Changing a nanobody against 3-hydroxyacyl-[acyl-carrier-protein] dehydratase

The target, 3-hydroxyacyl-[acyl-carrier-protein] dehydratase from Micrococcaceae: MSTTLQAGDILSRLPHRHPMVLLDRVEDLNYGKSATGIKNITISDPVLQGHFPNNPVYPGVYMIEASAQLCGLLLGSPAGEDGPVLGYLASVRKFKFVTPVHPGDVLNIQARAGVSHANLADFSVDIKVSGKIVASGSLALARIDPDPST

The starting nanobody, numbered sequentially along its chain: QVQLVESGGGLVQAGGSLRLSCAVSGRTSSVYAVGWFRQAPGKEREFVATIRWSGGRTLYADSVKGRFTISRDTAKNMVFLQMNSLKIEDTALYYCAVLTNVLAPDRRDEKNYDYWGQGTQVTVSS

The predicted pose of the binder on its target:
Amino acid sequence: MSTTLQAGDILSRLPHRHPMVLLDRVEDLNYGKSATGIKNITISDPVLQGHFPNNPVYPGVYMIEASAQLCGLLLGSPAGEDGPVLGYLASVRKFKFVTPVHPGDVLNIQARAGVSHANLADFSVDIKVSGKIVASGSLALARIDPDPST
Amino acid sequence: QVQLVESGGGLVQAGGSLRLSCAVSGRTSSVYAVGWFRQAPGKEREFVATIRWSGGRTLYADSVKGRFTISRDTAKNMVFLQMNSLKIEDTALYYCAVLTNVLAPDRRDEKNYDYWGQGTQVTVSS
């Protein structure tokens, strides 16, 4: 089933909050299969004050984190009744950053689920700006449930 | 390959209690969740309860909430269904099932479960 998540929907399904929540919108969400994440890169983003003064470039590691948050939403359920998705980024493989990303760019993050095994799932990710690849790679998430005894 | 063997079924009076067990063997490292489903004669199989292997988060069908408790013992690879305040309409063949895929969108949907036991009969009499 495909769906669109607005910012409020993302906040209800992921535990991340400012300054760590990075996705603005999710489109074409097919739970367990694929999704498209939207992130607007604005000059007002605090990371651009330090990365870099007089040459704002969106950090590659933030693109990985945004991708991981999008992949985390693929582990959820349509109604959200199985609880919020809490997961660890278990691995990052073959991430490449092809073109710098600047303020004014809109990231189109395309995630596709790969193999899974128990609580671990692999994902492939392509990130585009204006239809052109700016980054790509693979990552794995491990879904973690809160321990009911704590 | 995961194998499942249910036990603990039987005949019980309405208002009584029964505890079902499910022994999970084989490639148990692939287990993400274990569920109980049931099928009464002439009816479609329906969801009863499910538990995630890691962390133990549970979900229940509305018809059994407050009466049934699912639990697991990861050291023994066992899953249990404690059924209290049994009703005649709980009469069914009870199956345990294993879900191996964290990407499955709904743990209540039997179509997401990969391995199934042969079932154990529960009969509730008046």

Every structure and binding outcome here comes from prediction, not measurement.

What do V31T, G55A, V102I and D109N do to the starting design? The binder's V102, in CDR3, sits against target L75, N119, L120, A121 and R143 and makes a backbone hydrogen bond with A118. V31 grazes target A118, G55 grazes D145, and D109 has no lasting contact.

Result: The mutant ranks lower and cannot be placed reliably on the target. Isoleucine may crowd the valine's site, though any of the four changes could be responsible.

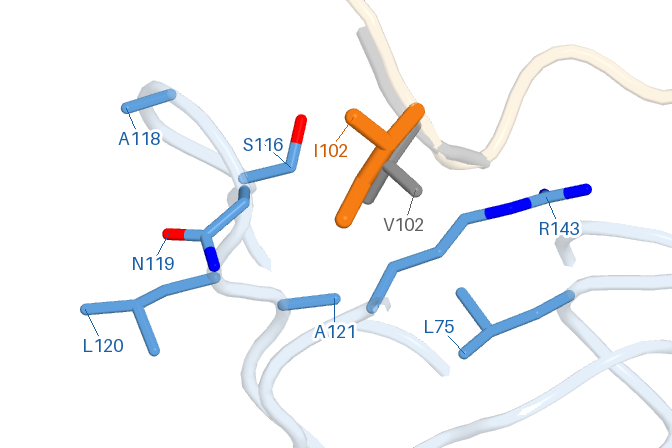
V102I beside target L75, N119, A121 and R143, with the old side chain gray, the new one orange and target residues blue. The close-ups each come from a single predicted structure, whose polar contacts are dashed; some don't hold up in repeat predictions, and the text doesn't count them.

How does the start respond to S30N, Y32D, T100D and D106E? In CDR1, S30 brushes target H117 and A118, while Y32 rests on A118 and N119. In CDR3, T100 bonds to target A118, backbone to backbone, and D106 lies near the similarly charged E81.

Result: This mutant is predicted to bind far more weakly, and its position is uncertain. Losing an aromatic ring and adding negative charge against an acidic surface are both plausible costs.

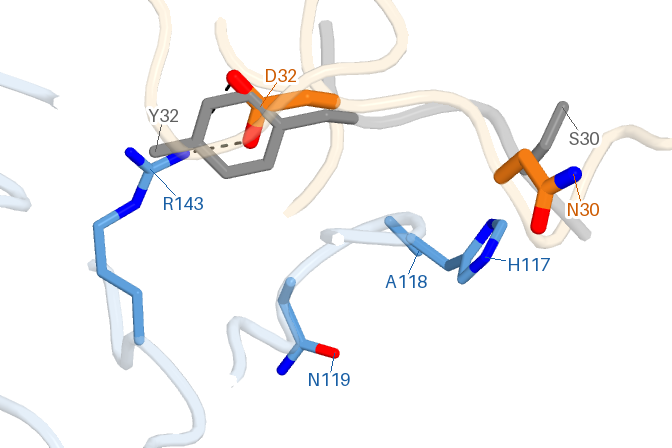
Y32D and S30N near target H117, A118, N119 and R143.

What about G55E, G56V, L59F and N101Y? The two CDR2 glycines skim target D145, L59 leans on D82, and N101 hydrogen-bonds to S116.

Result: A much weaker binder is expected, with no dependable pose. Every replacement is bulkier, so crowding is possible, and tyrosine may not reproduce asparagine's short reach to target S116.

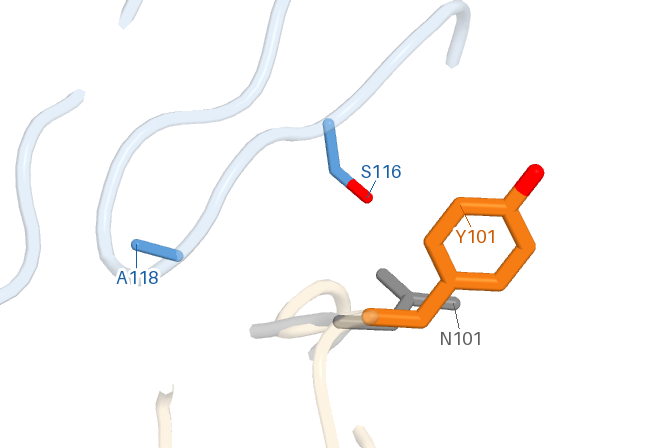
N101Y near target S116 and A118, with the mutant laid onto the earlier design's pose.

What happens with R52K and P105L? R52, in CDR2, forms salt bridges with target D82 and D145 and hydrogen-bonds to the D82 backbone, but lies close to positive R143. P105, in CDR3, only brushes target Y31 and the G76 to P78 loop.

Result: The pair ranks far lower and leaves the binding position unresolved. Lysine preserves the charge at 52, so keeping that charge is apparently not enough to hold this mutant in place.

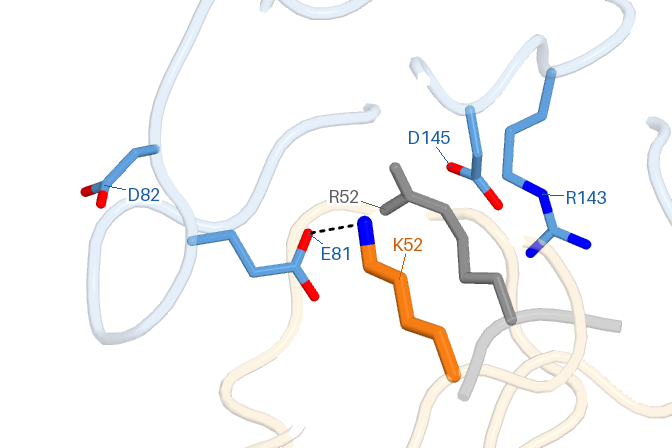
R52K among target E81, D82, R143 and D145.

How do Y32G, R52T and R108F fare? Y32 covers target A118 and N119, R52 pairs with D82 and D145, and R108 forms a salt bridge with E81.

Result: Predicted binding is much weaker, and no trustworthy pose emerges. Glycine and threonine probably leave gaps where large side chains met the target, while phenylalanine cannot pair with an acid.

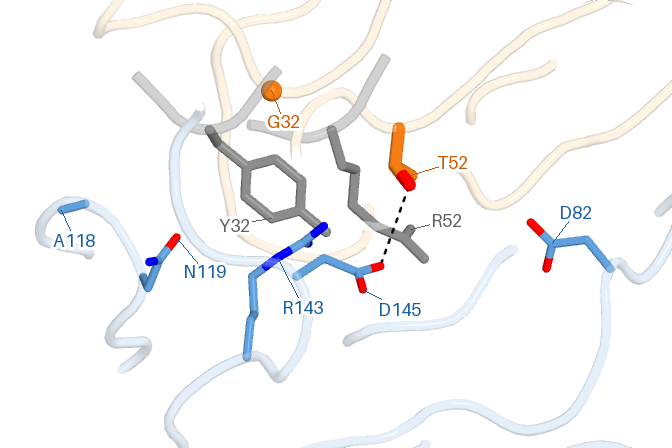
R52T and Y32G with target D82, A118, N119, R143 and D145.

What follows from V31R, L59Q and P105H? V31 has marginal contact with target A118, L59 rests against D82, and P105 sits at the edge of target Y31 and G76 to P78.

Result: The mutant ranks well below the start and has no settled placement. The old contacts are modest and do not explain so large a drop.

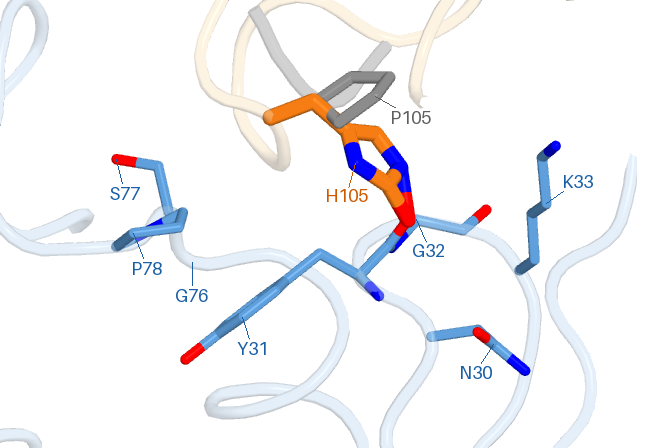
P105H beside target N30, Y31, G76, S77 and P78.

Where do S30T and R57G take the design? S30 lightly touches target H117 and A118. R57, in CDR2, lies along target D82 and hydrogen-bonds to its backbone.

Result: This one is expected to be a weaker binder, with an uncertain pose. Glycine removes the arginine side chain and may loosen the loop, although the threonine could contribute too.

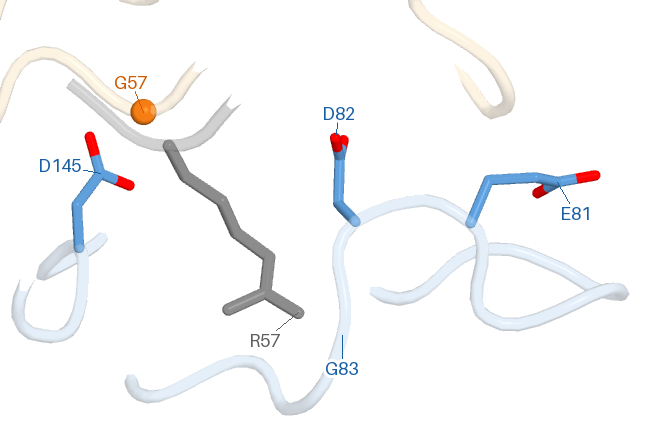
R57G near target E81, D82, G83 and D145.

What is the effect of S30I with S54N? Both serines are peripheral, S30 beside target H117 and A118, and S54 beside D145.

Result: The mutant is predicted to bind much more weakly and cannot be positioned with confidence. Such light contacts offer no clear explanation, though a branched side chain may fit poorly at 30.

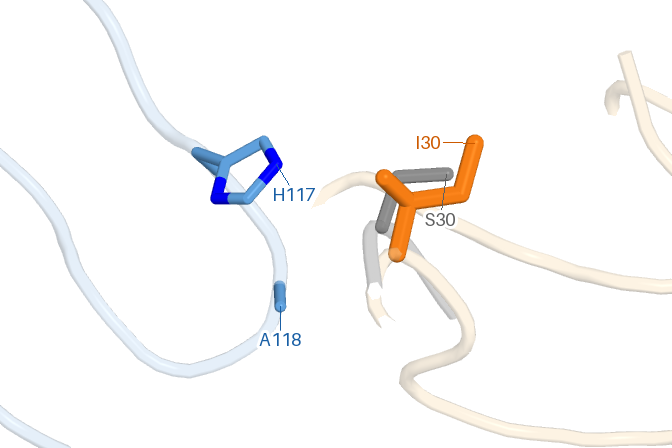
S30I next to target H117 and A118.

How do S30D, G55S and V102A compare with the start? S30 and G55 just reach the target, at H117 and A118 and at D145 respectively. V102 nestles among target L75, N119 to A121, and R143.

Result: The combination ranks far lower, without a reliable pose. Alanine may underfill the site that valine occupies, but this mutant cannot separate that effect from the other two.

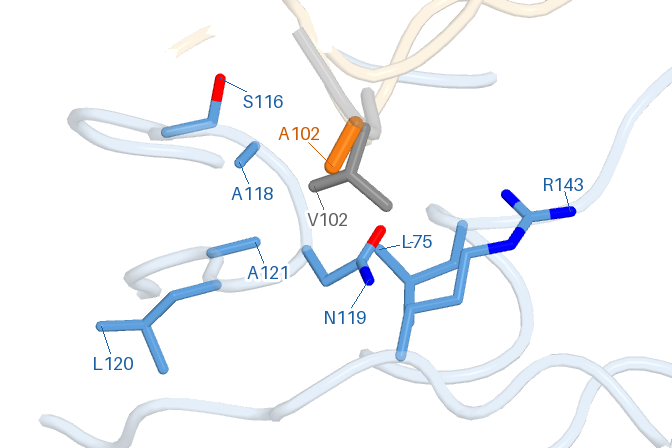
V102A amid target L75, N119, L120, A121 and R143.

What comes of S29R, V31F, G55D and V102T? S29 skims target H117 and A118, V31 skims A118, and G55 borders D145. V102 fills its partly hydrophobic site by target L75 and A121.

Result: A far weaker binder is expected, and its placement is unclear. Threonine has valine's shape but brings a hydroxyl to a greasy patch, and aspartate at 55 might repel target D145.

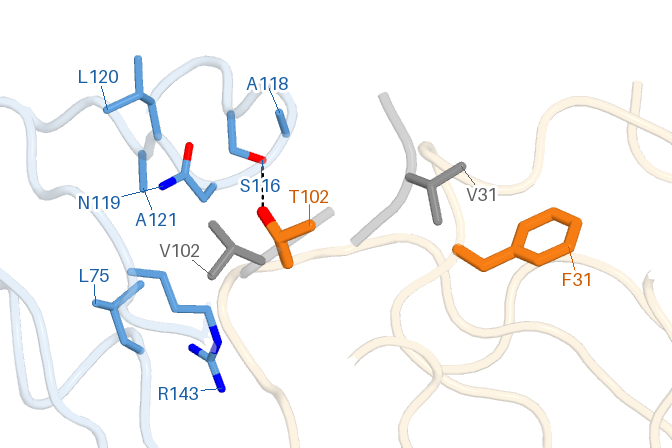
V102T and V31F with target L75, A118, N119, A121 and R143.

What do V31T, N101D, R107P and N112G bring? V31 grazes target A118, N101 hydrogen-bonds to S116, and R107 forms a salt bridge with D82. N112 makes no consistent contact.

Result: The mutant falls far lower in the ranking, with no convincing pose. Proline gives up the salt bridge and could reshape CDR3, while aspartate cannot donate a side-chain hydrogen bond as asparagine does.

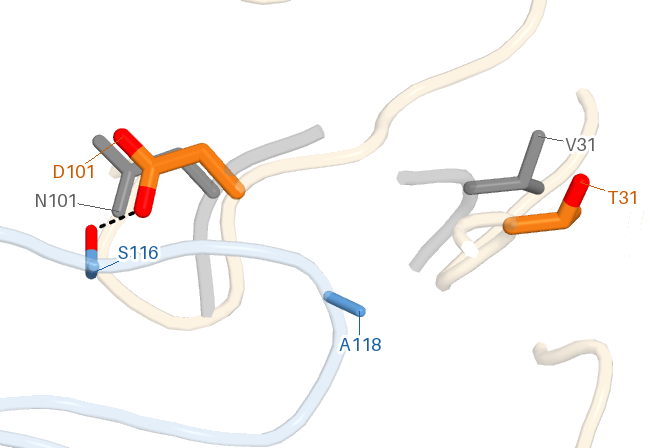
N101D and V31T near target S116 and A118.

What if the changes are G55S, V102F and L103A? G55 borders target D145, and V102 sits by L75 and A121. L103 reaches into a largely nonpolar patch of target G32, L75, A113, S116, A121 and F123.

Result: Binding is predicted to be far weaker, and the pose is undetermined. A ring may overfill one site while alanine leaves its neighbor hollow. The start remains the running best, with no changes carried forward.

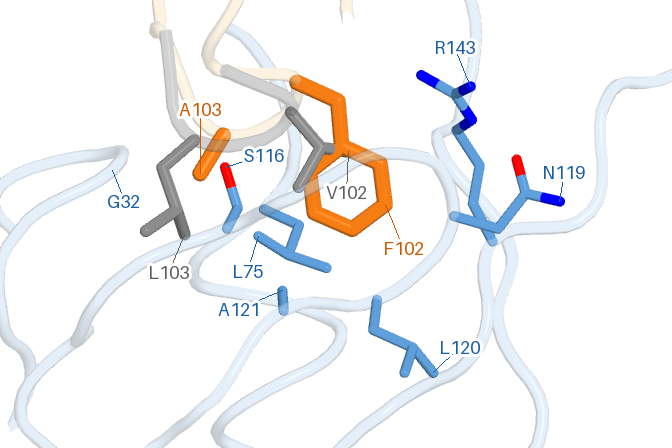
V102F and L103A against target G32, L75, S116, N119 and A121.

How does the design respond to R52F, S54V and P105K? R52 bridges to target D82 and D145 near positive R143. S54 hardly meets target D145, and P105 brushes Y31 and G76 to P78.

Result: The mutant is predicted to bind more tightly and becomes the running best. F52 lies against target D145, V54 rests on I144 and makes a backbone hydrogen bond with D145, and K105 hydrogen-bonds to target N30 while leaning on Y31. The binder's G55 gains a backbone bond with target D147, and its Y32 gains hydrogen bonds to R143 and D145. Meanwhile, R57 loses its bond to target D82, L59 leaves D82, and V102 leaves L120.

CDR2 seems to trade its hold on target D82 for backbone pairing along D145 to D147. Lysine's long stem and polar tip may suit position 105 in a way leucine and histidine do not, but none of the three changes is tested alone.

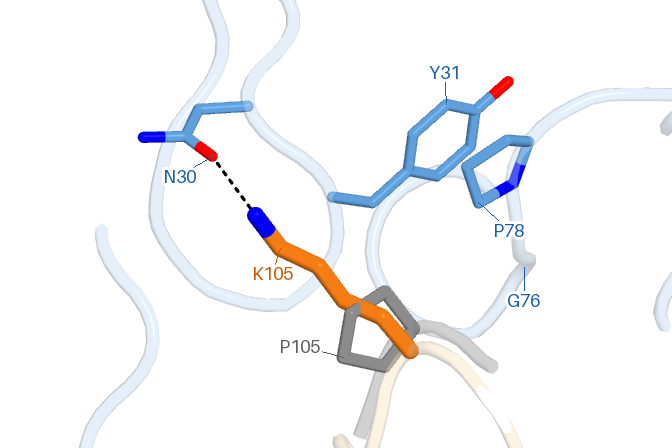
P105K beside target N30, Y31, G76 and P78.

What do S29N and Y32F do to this running best? S29 grazes target H117 and A118. Y32 rests on target A118 and N119 and now hydrogen-bonds to R143 and D145.

Result: The mutant ranks lower and is set aside. N29 touches as lightly as serine, and F32 lies against target A118, N119 and R143 without the hydrogen bonds. The binder's K105 also loses its bond to target N30, while R57 regains one to the D82 backbone. The missing tyrosine hydroxyl is the likeliest cause.

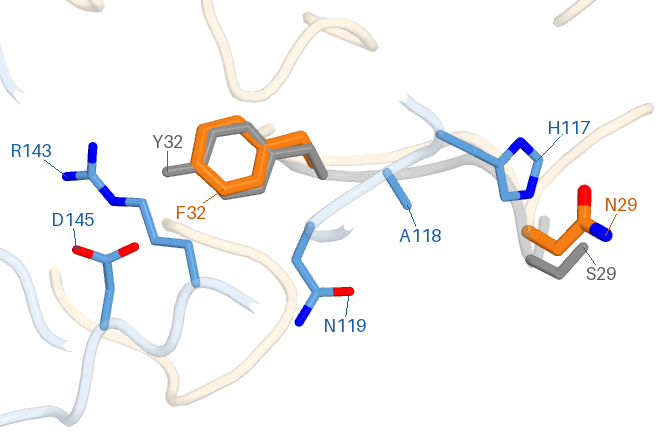
Y32F and S29N near target H117, A118, N119, R143 and D145.

What about S30A, D106Y, R108N and N112E? S30 brushes target H117 and A118, and D106 sits near negative E81. R108 now scarcely reaches target E81, and N112 has no stable contact.

Result: This is expected to be a stronger binder, and all four changes carry forward. Y106 settles against target P78, as does K105. A30 keeps serine's light touch, while N108 and E112 make no steady contact. Replacing a repelled acid with a ring that can lie on proline probably helps, though the credit belongs to the group.

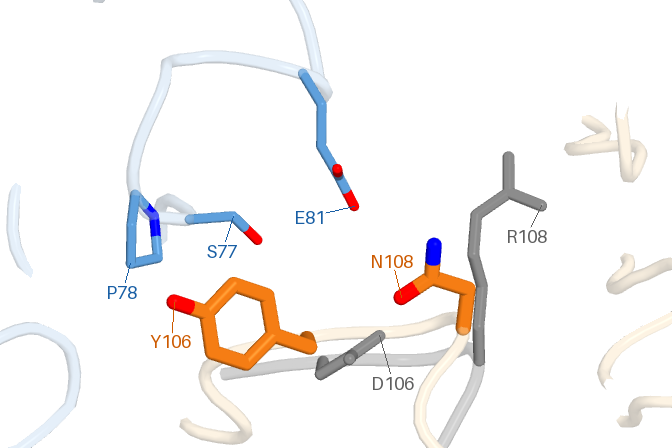
D106Y and R108N near target S77, P78 and E81.

How do R57H and R107H fare? In the running best, R57 lies along target D145, making both a salt bridge and a backbone hydrogen bond with it. R107 hydrogen-bonds to the backbone of target L75. Both are near positive R143.

Result: The mutant ranks far lower, has no reliable pose and is dropped. Histidine is shorter and mostly neutral, so it probably loses more in polar contacts than it gains by easing repulsion.

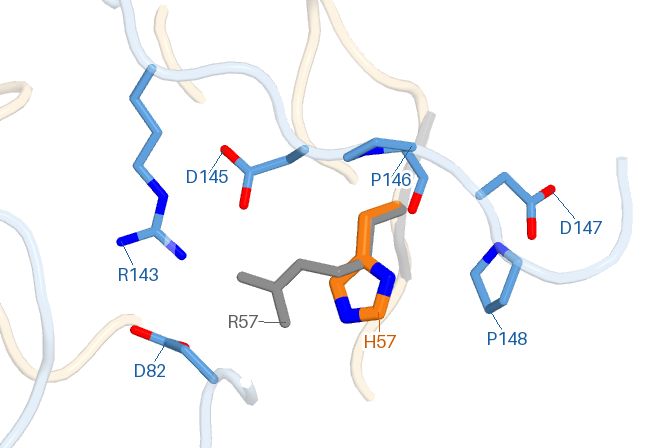
R57H near target D82, R143, D145 and D147, with the mutant laid onto the earlier design's pose.

What happens with R27M and S29D in CDR1? R27 hydrogen-bonds to target H117, and S29 does so through its backbone.

Result: Tighter binding is predicted, and both changes are kept. D29 retains the backbone bond, M27 makes no lasting contact, and the binder's Y32 loses its bond to target R143. The contacts do not explain the gain.

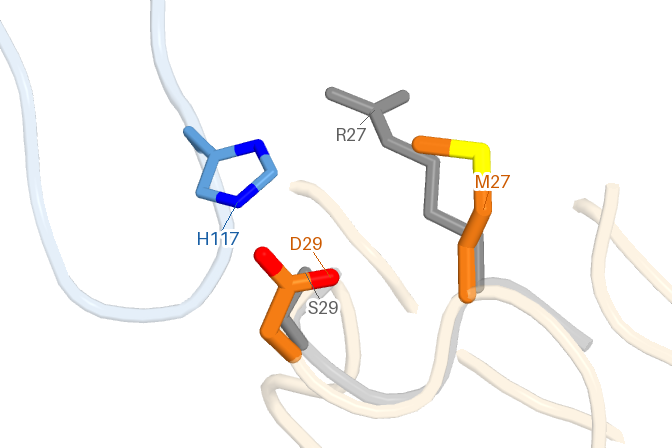
S29D and R27M beside target H117.

The best design overall carries R27M, S29D, S30A, R52F, S54V, P105K, D106Y, R108N and N112E. It ranks far higher than the start, and its interface is confidently predicted.

Its sequence: QVQLVESGGGLVQAGGSLRLSCAVSGMTDAVYAVGWFRQAPGKEREFVATIFWVGGRTLYADSVKGRFTISRDTAKNMVFLQMNSLKIEDTALYYCAVLTNVLAKYRNDEKEYDYWGQGTQVTVSS

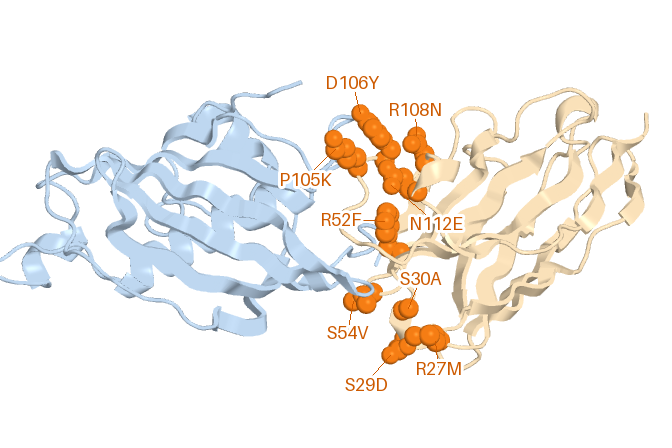
The whole final complex, with the target pale blue, the binder pale orange and side chains that differ from the start as orange spheres.

Against this target, the predictions favor a compact hydrophobic CDR3 tip: valine at 102 and leucine at 103, covering target L75, A113, A121 and F123. Backbone bonds from T100 and V102 to target A118 hold it in place, along with N101's bond to S116. Beside it, the favored residues are lysine at 105, reaching target N30 and Y31, and tyrosine at 106, lying on P78 and A79.

In CDR2, the predictions favor phenylalanine at 52, valine at 54 and glycines at 55 and 56, with the loop pairing through its backbone with target D145 and D147. Arginines at 57 and 107 supply salt bridges to target E81, and R57 also to D145. In CDR1, they favor a small residue at 30 and tyrosine at 32, whose hydroxyl can reach target D145.

The predictions argue against resizing 102 or 103, adding side chains at 55 or 56, shortening the arginines at 57 and 107, or placing an acid at 106. Because every mutant combines changes, these preferences remain inferences about individual positions.